Engineer: The target is a carrier domain-containing protein, or possibly one domain of it.

Its sequence is: MNTQLMIPQEREQLHSLIREKLECAEEIEDTTLVRELPGVDSMKLLRLLGAVELGFQVNLGFEAIPQVQTVRDIEHLICDSRERYASRAS

The starting minibinder is: NKLSKEDKEIVSDFFQRRLSRLKKRYPGKSPKVIKELMKFFKKNPKNYSPEVLDFFFELIEKEANQ

Predicted complex (target, then binder):
């Protein structure tokens, strides 16, 4: 079964990671601008992306940082990484 | 550099993974690998704090001097 898209359980897992790593008490929406959250900087984003890589077993790299504006962007990065990884499996 | 040890480890981990991918894409082409690393920061310099940028440049310089 191909699961390259995020299911609701995975989206909640991502939202929990975002709240933890960005130290955000607010509810997270797909359209939330992560860089506009209080106290968020590039280092917190790096910590978040590292946790995402571990939790979702993906490889994002540091070029992902400029692509992140909303929570949906992070979802897309995860899905794109899964798609790229699956198509390169030999 | 003012980054904590833990933050340096995170930045270094991201750097090494990207470096490894670039070395596989451009085997034996160290100047091209360095150019690709620098190109990333020229495009989006405001996405990183000065401390993070300084550390990335330290890592790039170390790689270039191998």
């Amino acid at each position: 079964m191909n699961t390259q898209l995020m299911i609701p359980q995975e989206r909640e897992q991502l939202h929990s990671l975002i709240r933890e790593k960005l130290e955000c008490a607010e509810e997270i929406e797909d359209t939330t601008l992560v860089r506009e959250l209080p106290g968020v900087d590039s280092m917190k984003l790096l910590r978040l992306l590292g946790a995402v890589e571990l939790g979702f077993q993906v490889n994002l790299g540091f070029e992902a940082i400029p692509q992140v504006q909303t929570v949906r962007d992070i979802e897309h990065l995860i899905c794109d990484s899964r798609e790229r990884y699956a198509s390169r499996a030999s | 550099n003012k980054l904590s040890k833990e933050d340096k480890e995170i930045v270094s981990d991201f750097f090494q993974r990207r470096l490894s991918r670039l070395k596989k894409r451009y085997p034996g082409k160290s100047p091209k690998v360095i150019k690709e690393l620098m190109k990333f920061f020229k495009k989006n310099p405001k996405n990183y704090s000065p401390e993070v940028l300084d550390f990335f440049f330290e890592l790039i310089e170390k790689e270039a001097n191998q």

Where is the site?

Analyst: It is mostly helical, with target Met43, Leu46, Phe62, Ile65 and Pro66 alongside charged Asp41, Arg47, Glu53 and Glu63. All structures and outcomes here are computed, not measured. Each variant is compared with the parent sequence, the best design so far.

Engineer: Binder Phe40, in helix 2, rests against target Phe62, Glu63 and Pro66. Would Phe40Gln outcompete the parent sequence?

Analyst: No, it is predicted to lose. No reliable pose emerges; polar glutamine probably suits this largely nonpolar patch poorly.

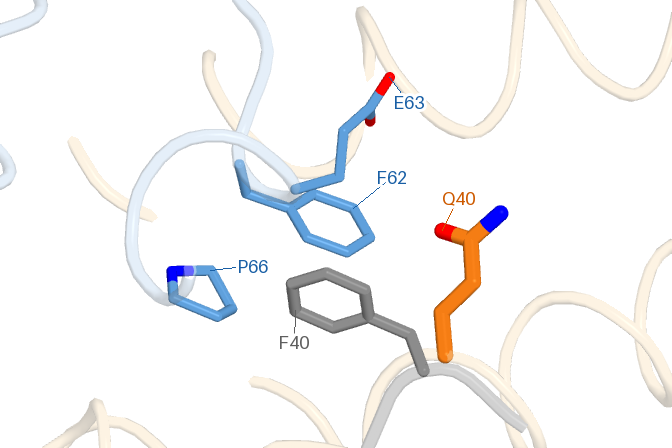
Phe40Gln near target Phe62, Glu63 and Pro66, with the old side chain gray, the new orange and target residues blue. Each close-up shows one of several predicted models, with close polar atoms joined by dashes; a bond that most other predictions lack is treated as absent in the text.

Engineer: I only have budget for improvements. Does Phe14Met + Phe15Met + Leu37Ile + Tyr48His qualify? Binder Phe14, in helix 1, covers target Leu46, Leu49, Gly50, Gly61 and Phe62. Binder Phe15 grazes target Phe62, binder Tyr48 bonds to its backbone, and binder Leu37 has no steady contact.

Analyst: It doesn't; predicted binding goes down, and placement is uncertain. Losing aromatic packing may matter, but no substitution is isolated.

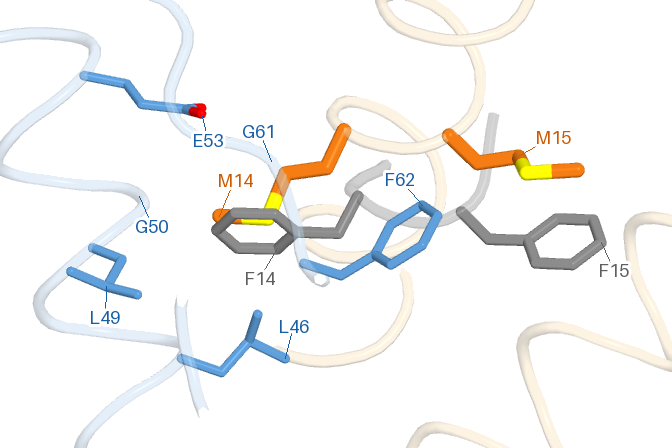
Phe14Met + Phe15Met near target Leu46, Leu49 and Phe62.

Engineer: Returning to the binder ring over target Phe62, Glu63 and Pro66, what affinity change is expected for Phe40Leu?

Analyst: None to speak of is predicted. Leucine touches only target Phe62, suggesting that this hydrophobic contact suffices.

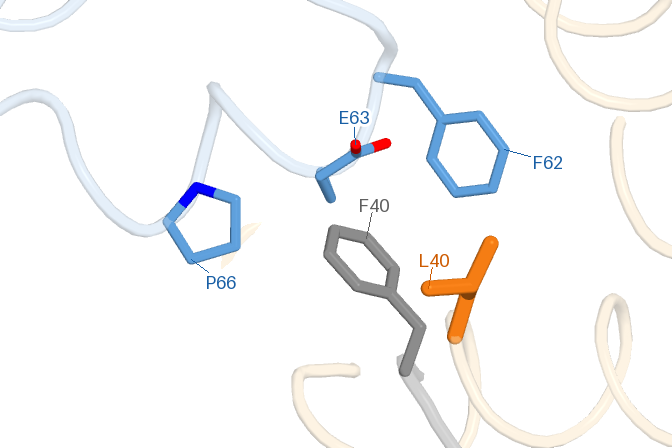
Phe40Leu beside target Phe62, Glu63 and Pro66.

Engineer: Binder Asp7, in helix 1, touches target Met43 and forms a salt bridge with target Arg47. Explain what Asp7Phe does.

Analyst: It impairs predicted binding. The pose is unresolved, but losing the charge pair is a likely cause.

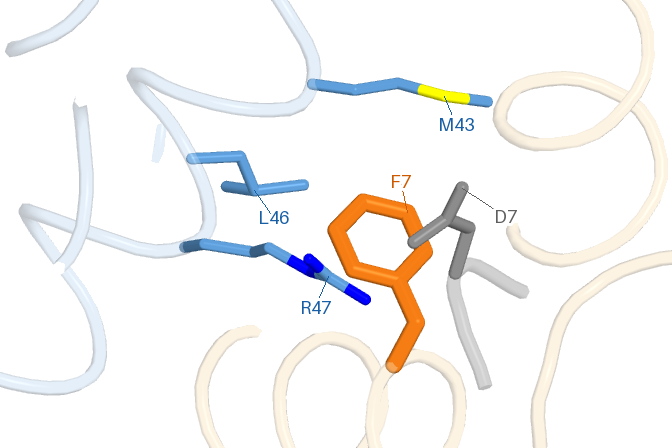
Asp7Phe beside target Met43, Leu46 and Arg47.

Engineer: Binder Phe56, in helix 3, leans on target Phe62. Is Phe56Val modelled as tighter or looser?

Analyst: Far tighter in the prediction, and it becomes the parent sequence. Valine only brushes target Phe62, while binder Leu3, Tyr48 and Val52 gain packing against target Met43, Phe62 and Leu46, respectively. Some contacts go, including binder Tyr48's hydrogen bond. Removing bulk may let the binder settle better.

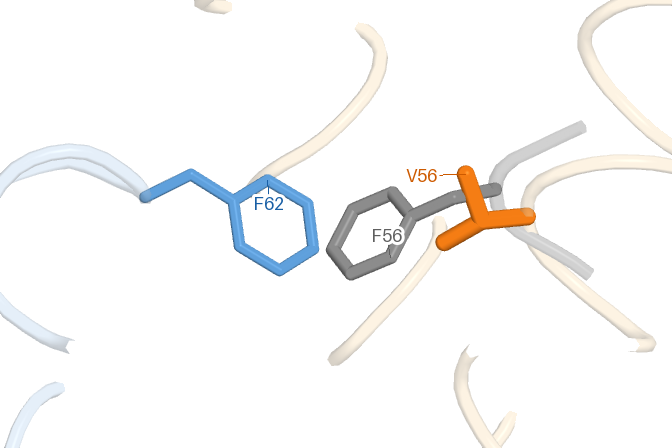
Phe56Val beside target Phe62.

Engineer: Should Asp7Trp + Phe14Asp + Arg18Gln + Phe40Trp bind more tightly or more loosely? Binder Asp7 and Arg18 pair with target Arg47 and Glu63, and both phenylalanines meet target Phe62.

Analyst: Far more loosely, by prediction, with no dependable pose. Removing salt bridges and putting charge on a hydrophobic patch could both contribute.

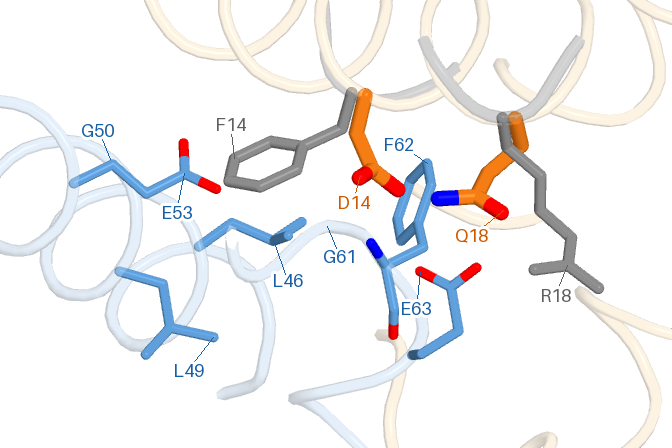
Phe14Asp + Arg18Gln overlaid on the earlier pose, near target Leu46, Phe62 and Glu63.

Engineer: Would Asp7Leu + Arg17Ser + Phe40Tyr + Ser49Asn outcompete the parent sequence? Binder Asp7 and Arg17 pair with target Arg47 and Glu53, binder Phe40 touches target Phe62, and binder Ser49 hydrogen-bonds to target Ser42.

Analyst: No, it is predicted to lose heavily. Its placement is unclear, though disrupted polar contacts are a plausible cause.

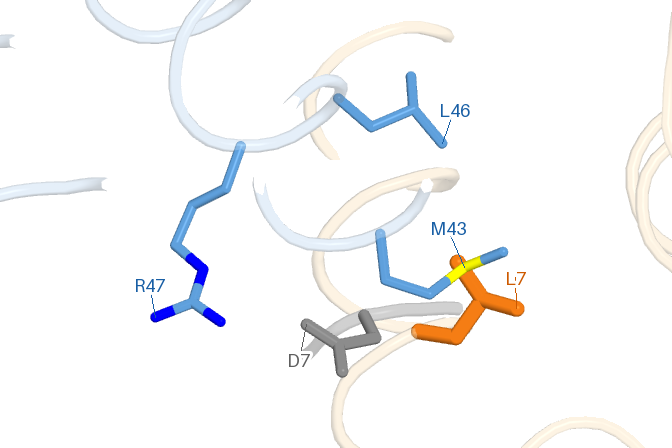
Asp7Leu near target Met43, Leu46 and Arg47.

Engineer: Binder Leu3, in the opening loop, touches target Met43. Does Leu3Arg qualify for my budget?

Analyst: It doesn't; computed binding goes down. The arginine lies near target Arg47, and the positive charges probably repel.

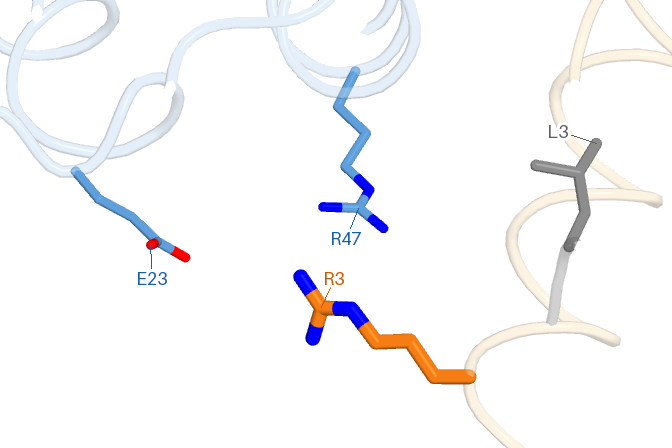
Leu3Arg near target Glu23 and Arg47, with the old binder laid onto the new pose.

Engineer: Binder Asn47, in helix 2, contacts target Pro66. What is the expected affinity change for Asn47Ile?

Analyst: Essentially none is predicted. Isoleucine adds packing against target Ile65, and its backbone bonds to target Arg35. Lost contacts elsewhere, at target Met43, Leu46 and Leu49, may offset that.

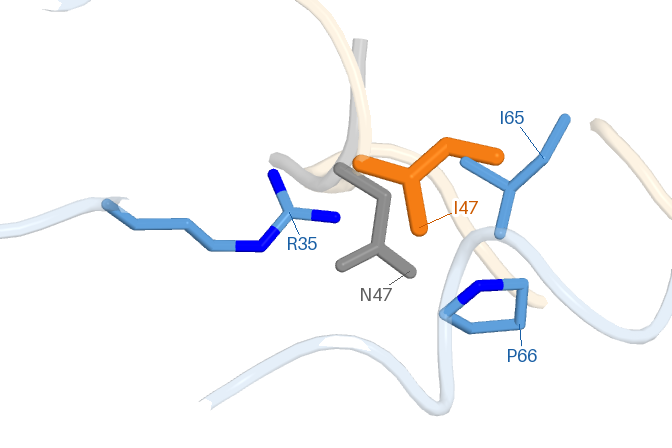
Asn47Ile beside target Arg35, Ile65 and Pro66.

Engineer: Binder Ser49, in the loop before helix 3, hydrogen-bonds to target Ser42. What does Ser49Asp do?

Analyst: It enhances predicted binding and is carried forward. Aspartate keeps the bonding to target Ser42 and also reaches its backbone. Carboxylates suit the exposed amides at a helix's start, which may outweigh repulsion from nearby target Asp41.

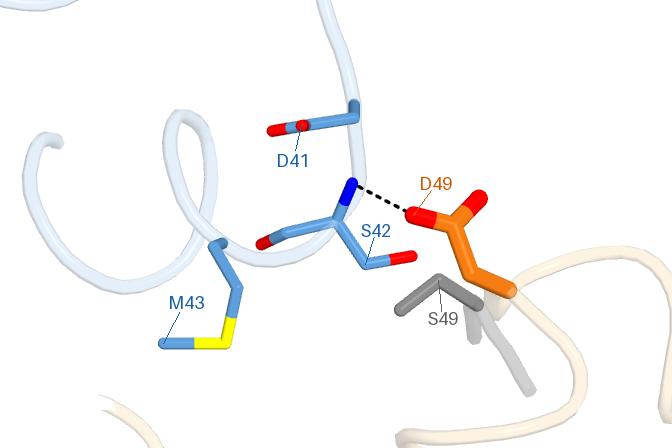
Ser49Asp beside target Asp41, Ser42 and Met43.

Engineer: Is Gln16Arg + Arg17Gln + Pro45Ala + Tyr48Phe modelled as tighter or looser? Binder Arg17 now only grazes target Glu53, binder Tyr48 touches target Ile65, and the others lack steady contacts.

Analyst: Tighter by prediction, so all four join the parent sequence. Binder Gln17 hydrogen-bonds to target Glu53 and the Gly61 backbone, and touches target Asn59. Binder Phe48 lies against target Phe62 and Ile65, while the other two still lack steady contacts. The new bonding and packing may help, but credit cannot be separated.

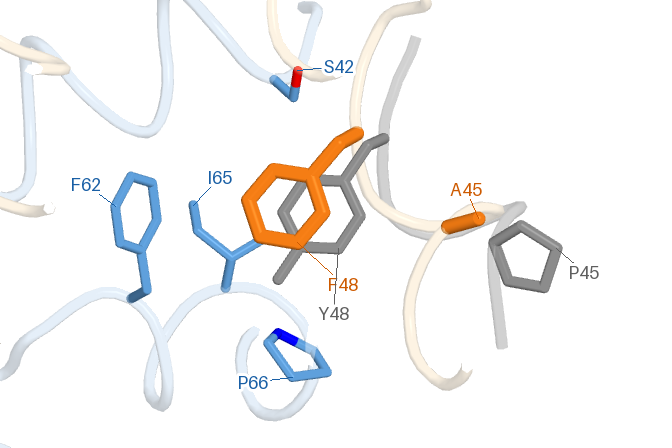
Tyr48Phe + Pro45Ala with target Ser42, Phe62, Ile65 and Pro66.

Engineer: Should Asp7Glu + Phe40Tyr + Asn44Arg + Asp49Met bind more tightly or more loosely? In order, the old residues' partners include target Arg47, Phe62, Pro66 and Ser42.

Analyst: Much more loosely, as computed, and without a trustworthy pose. Methionine cannot replace aspartate's side-chain hydrogen bonds, which may be part of it.

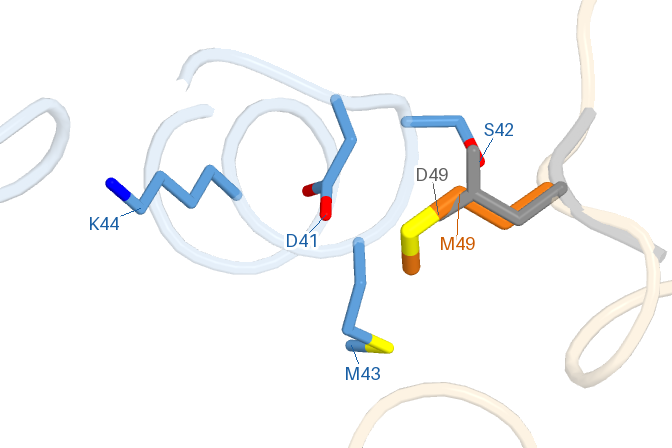
Asp49Met overlaid on the earlier pose, near target Asp41, Ser42 and Met43.

Engineer: Would Asp7Gln + Phe15Gln + Arg21Gln + Val52Pro outcompete the parent sequence? Binder Asp7 and Arg21 pair with target Arg47 and Glu63, binder Phe15 skims target Phe62, and binder Val52 touches target Met43.

Analyst: No, a large loss is predicted, and the pose is undetermined. The salt bridges cannot form, and proline may distort helix 3.

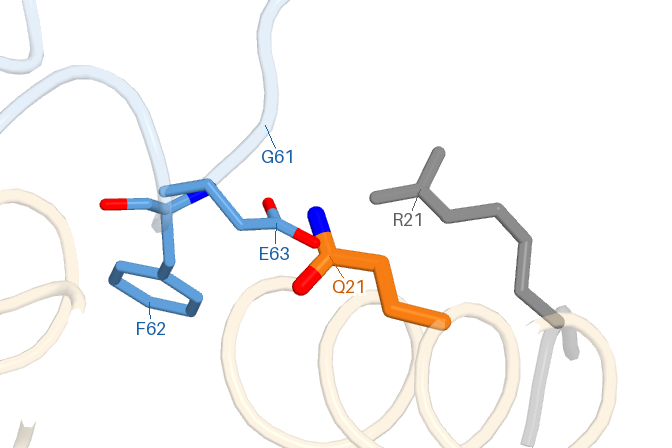
Arg21Gln overlaid on the earlier pose, near target Gly61, Phe62 and Glu63.

Engineer: Binder Phe48 reaches from its loop to target Phe62 and Ile65. Does Phe48Asn earn a place in my budget?

Analyst: It doesn't; predicted binding falls sharply. Asparagine makes only glancing contact with target Ser42, Phe62 and Ile65, and is probably too small and polar to replace the ring.

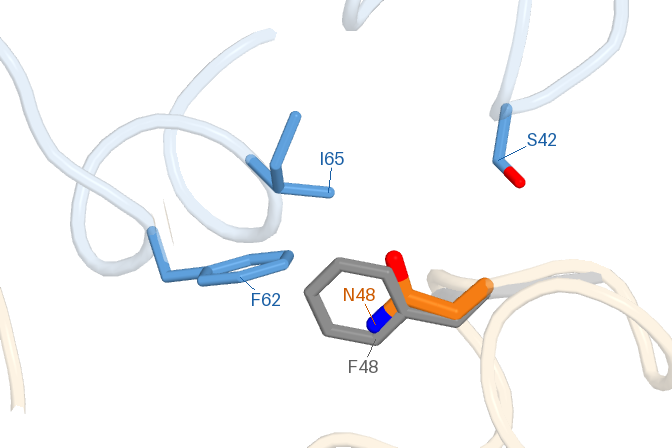
Phe48Asn beside target Ser42, Phe62 and Ile65.

Engineer: Binder Gln17, in helix 1, meets target Glu53, Asn59 and Gly61. What affinity change is expected for Gln17His?

Analyst: No appreciable one is predicted. Histidine retains only the packing against target Asn59, so glutamine's hydrogen bonds seem dispensable.

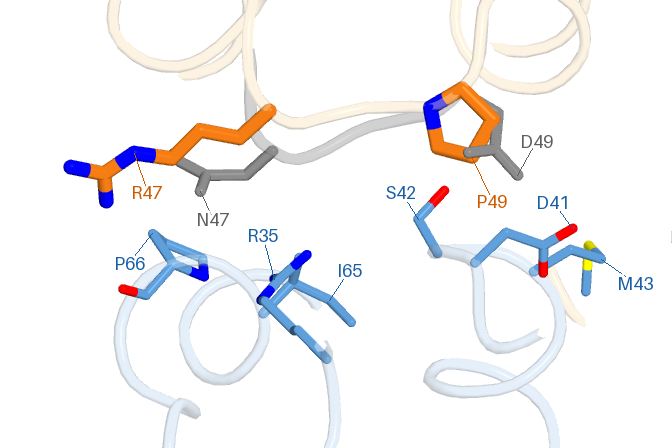
Gln17His beside target Glu53, Asn59 and Gly61.

Engineer: I need to correct that order. Before Gln17His comes Val11Tyr + Phe40Lys + Asn47Arg + Asp49Pro, from the same parent sequence. The old residues touch target Met43, Phe62, Pro66 and Ser42, respectively. What does it do?

Analyst: It greatly impairs predicted binding and leaves no credible pose. Charge on the nonpolar patch and proline's inability to donate a backbone hydrogen bond may contribute. Like Gln17His, it is not carried forward.

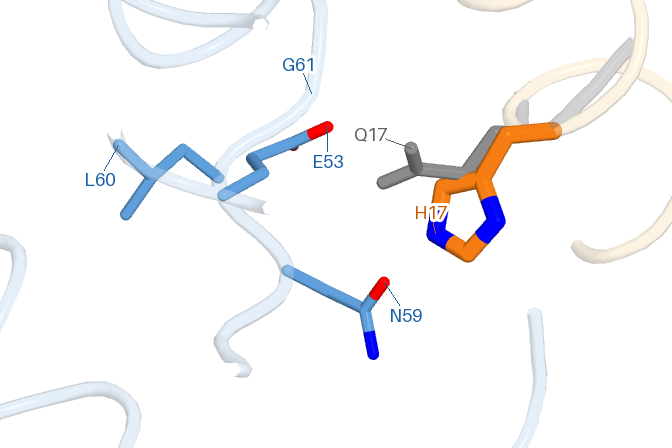
Gln17His with target Glu53, Asn59, Leu60 and Gly61.

Engineer: Binder Asn47 still contacts target Pro66. Is Asn47Phe modelled as tighter or looser?

Analyst: Neither; predicted affinity matches the parent sequence. The ring also touches target Pro66, so, as with isoleucine, extra hydrophobicity apparently adds little.

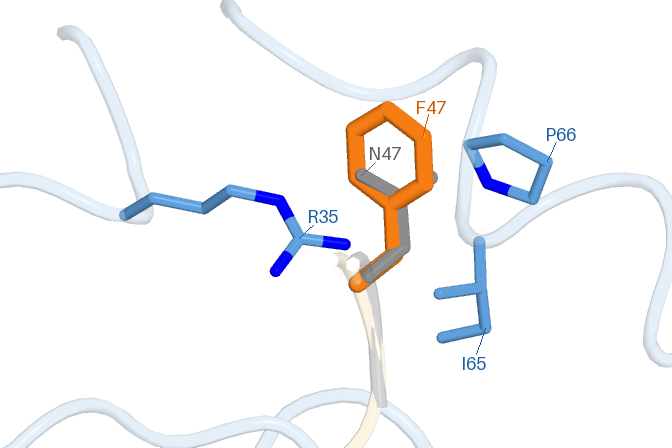
Asn47Phe near target Arg35, Ile65 and Pro66.

Engineer: Binder Val52, in helix 3, sits against target Met43. Should Val52Tyr bind more tightly or more loosely?

Analyst: Far more loosely, as modelled. Tyrosine touches target Ser42 and Met43, but binder Ile10 loses target Leu46 and Arg47, and binder Phe14 loses target Leu49. Despite some gains elsewhere, the bulk probably displaces helix 1.

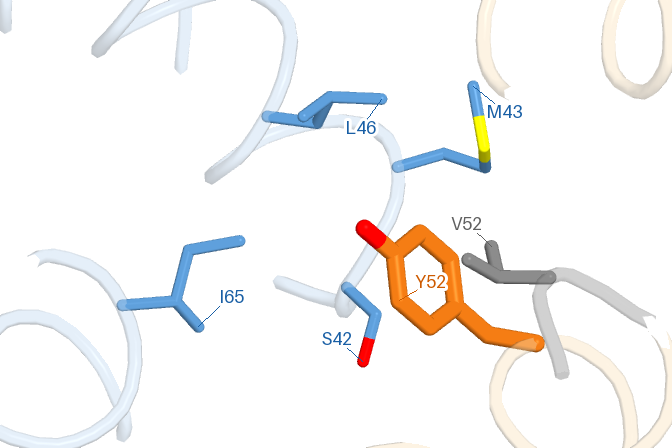
Val52Tyr near target Ser42, Met43 and Leu46.

Engineer: Would Phe14Tyr + Arg21Gln + Phe41Pro + Asp49Phe outcompete the parent sequence? Both binder phenylalanines touch target Phe62, while binder Arg21 and Asp49 engage target Glu63 and Ser42.

Analyst: No, it is predicted to lose badly, with no settled pose. Proline may disrupt helix 2, and lost polar contacts could add to that.

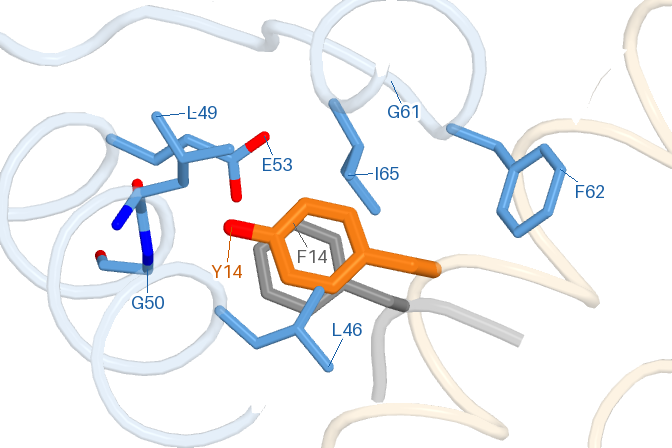
Phe14Tyr near target Leu46, Leu49, Glu53 and Phe62.

Engineer: Which design is best overall?

Analyst: The one carrying Gln16Arg + Arg17Gln + Pro45Ala + Tyr48Phe + Ser49Asp + Phe56Val. It has a confidently modelled interface and is predicted to bind far better than the start.

Its sequence is: NKLSKEDKEIVSDFFRQRLSRLKKRYPGKSPKVIKELMKFFKKNAKNFDPEVLDFVFELIEKEANQ

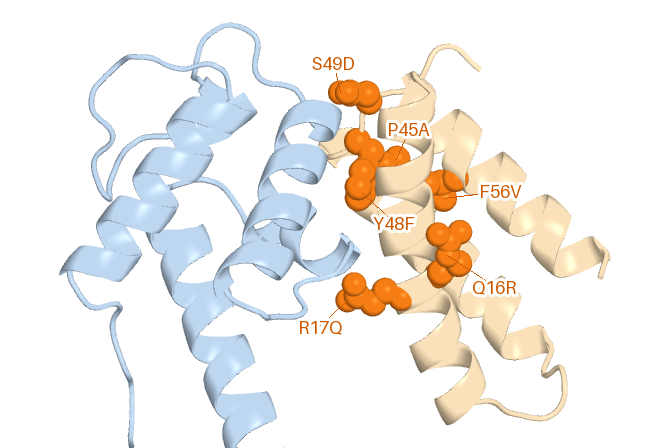
The final complex, target pale blue and binder pale orange, with side chains that differ from the start as orange spheres.

Engineer: What does this target want from a binder?

Analyst: The predictions favor hydrophobic cover over target Met43, Leu46, Phe62 and Ile65. Binder Ile10, Val11, Phe14 and Phe41 contribute contacts, with more direct evidence for phenylalanine at 48, phenylalanine or leucine at 40, and compact valines at 52 and 56.

Around that core, they favor binder Asp7 opposite target Arg47 and binder Asp49 at target Ser42. Binder Arg18 and Arg21 pair with target Glu63, though neither is tested alone, and binder positions 17 and 47 tolerate some change. The predictions disfavor positive charge at binder position 3, polar amides at 40 or 48, and bulky rings at 7, 52 or 56.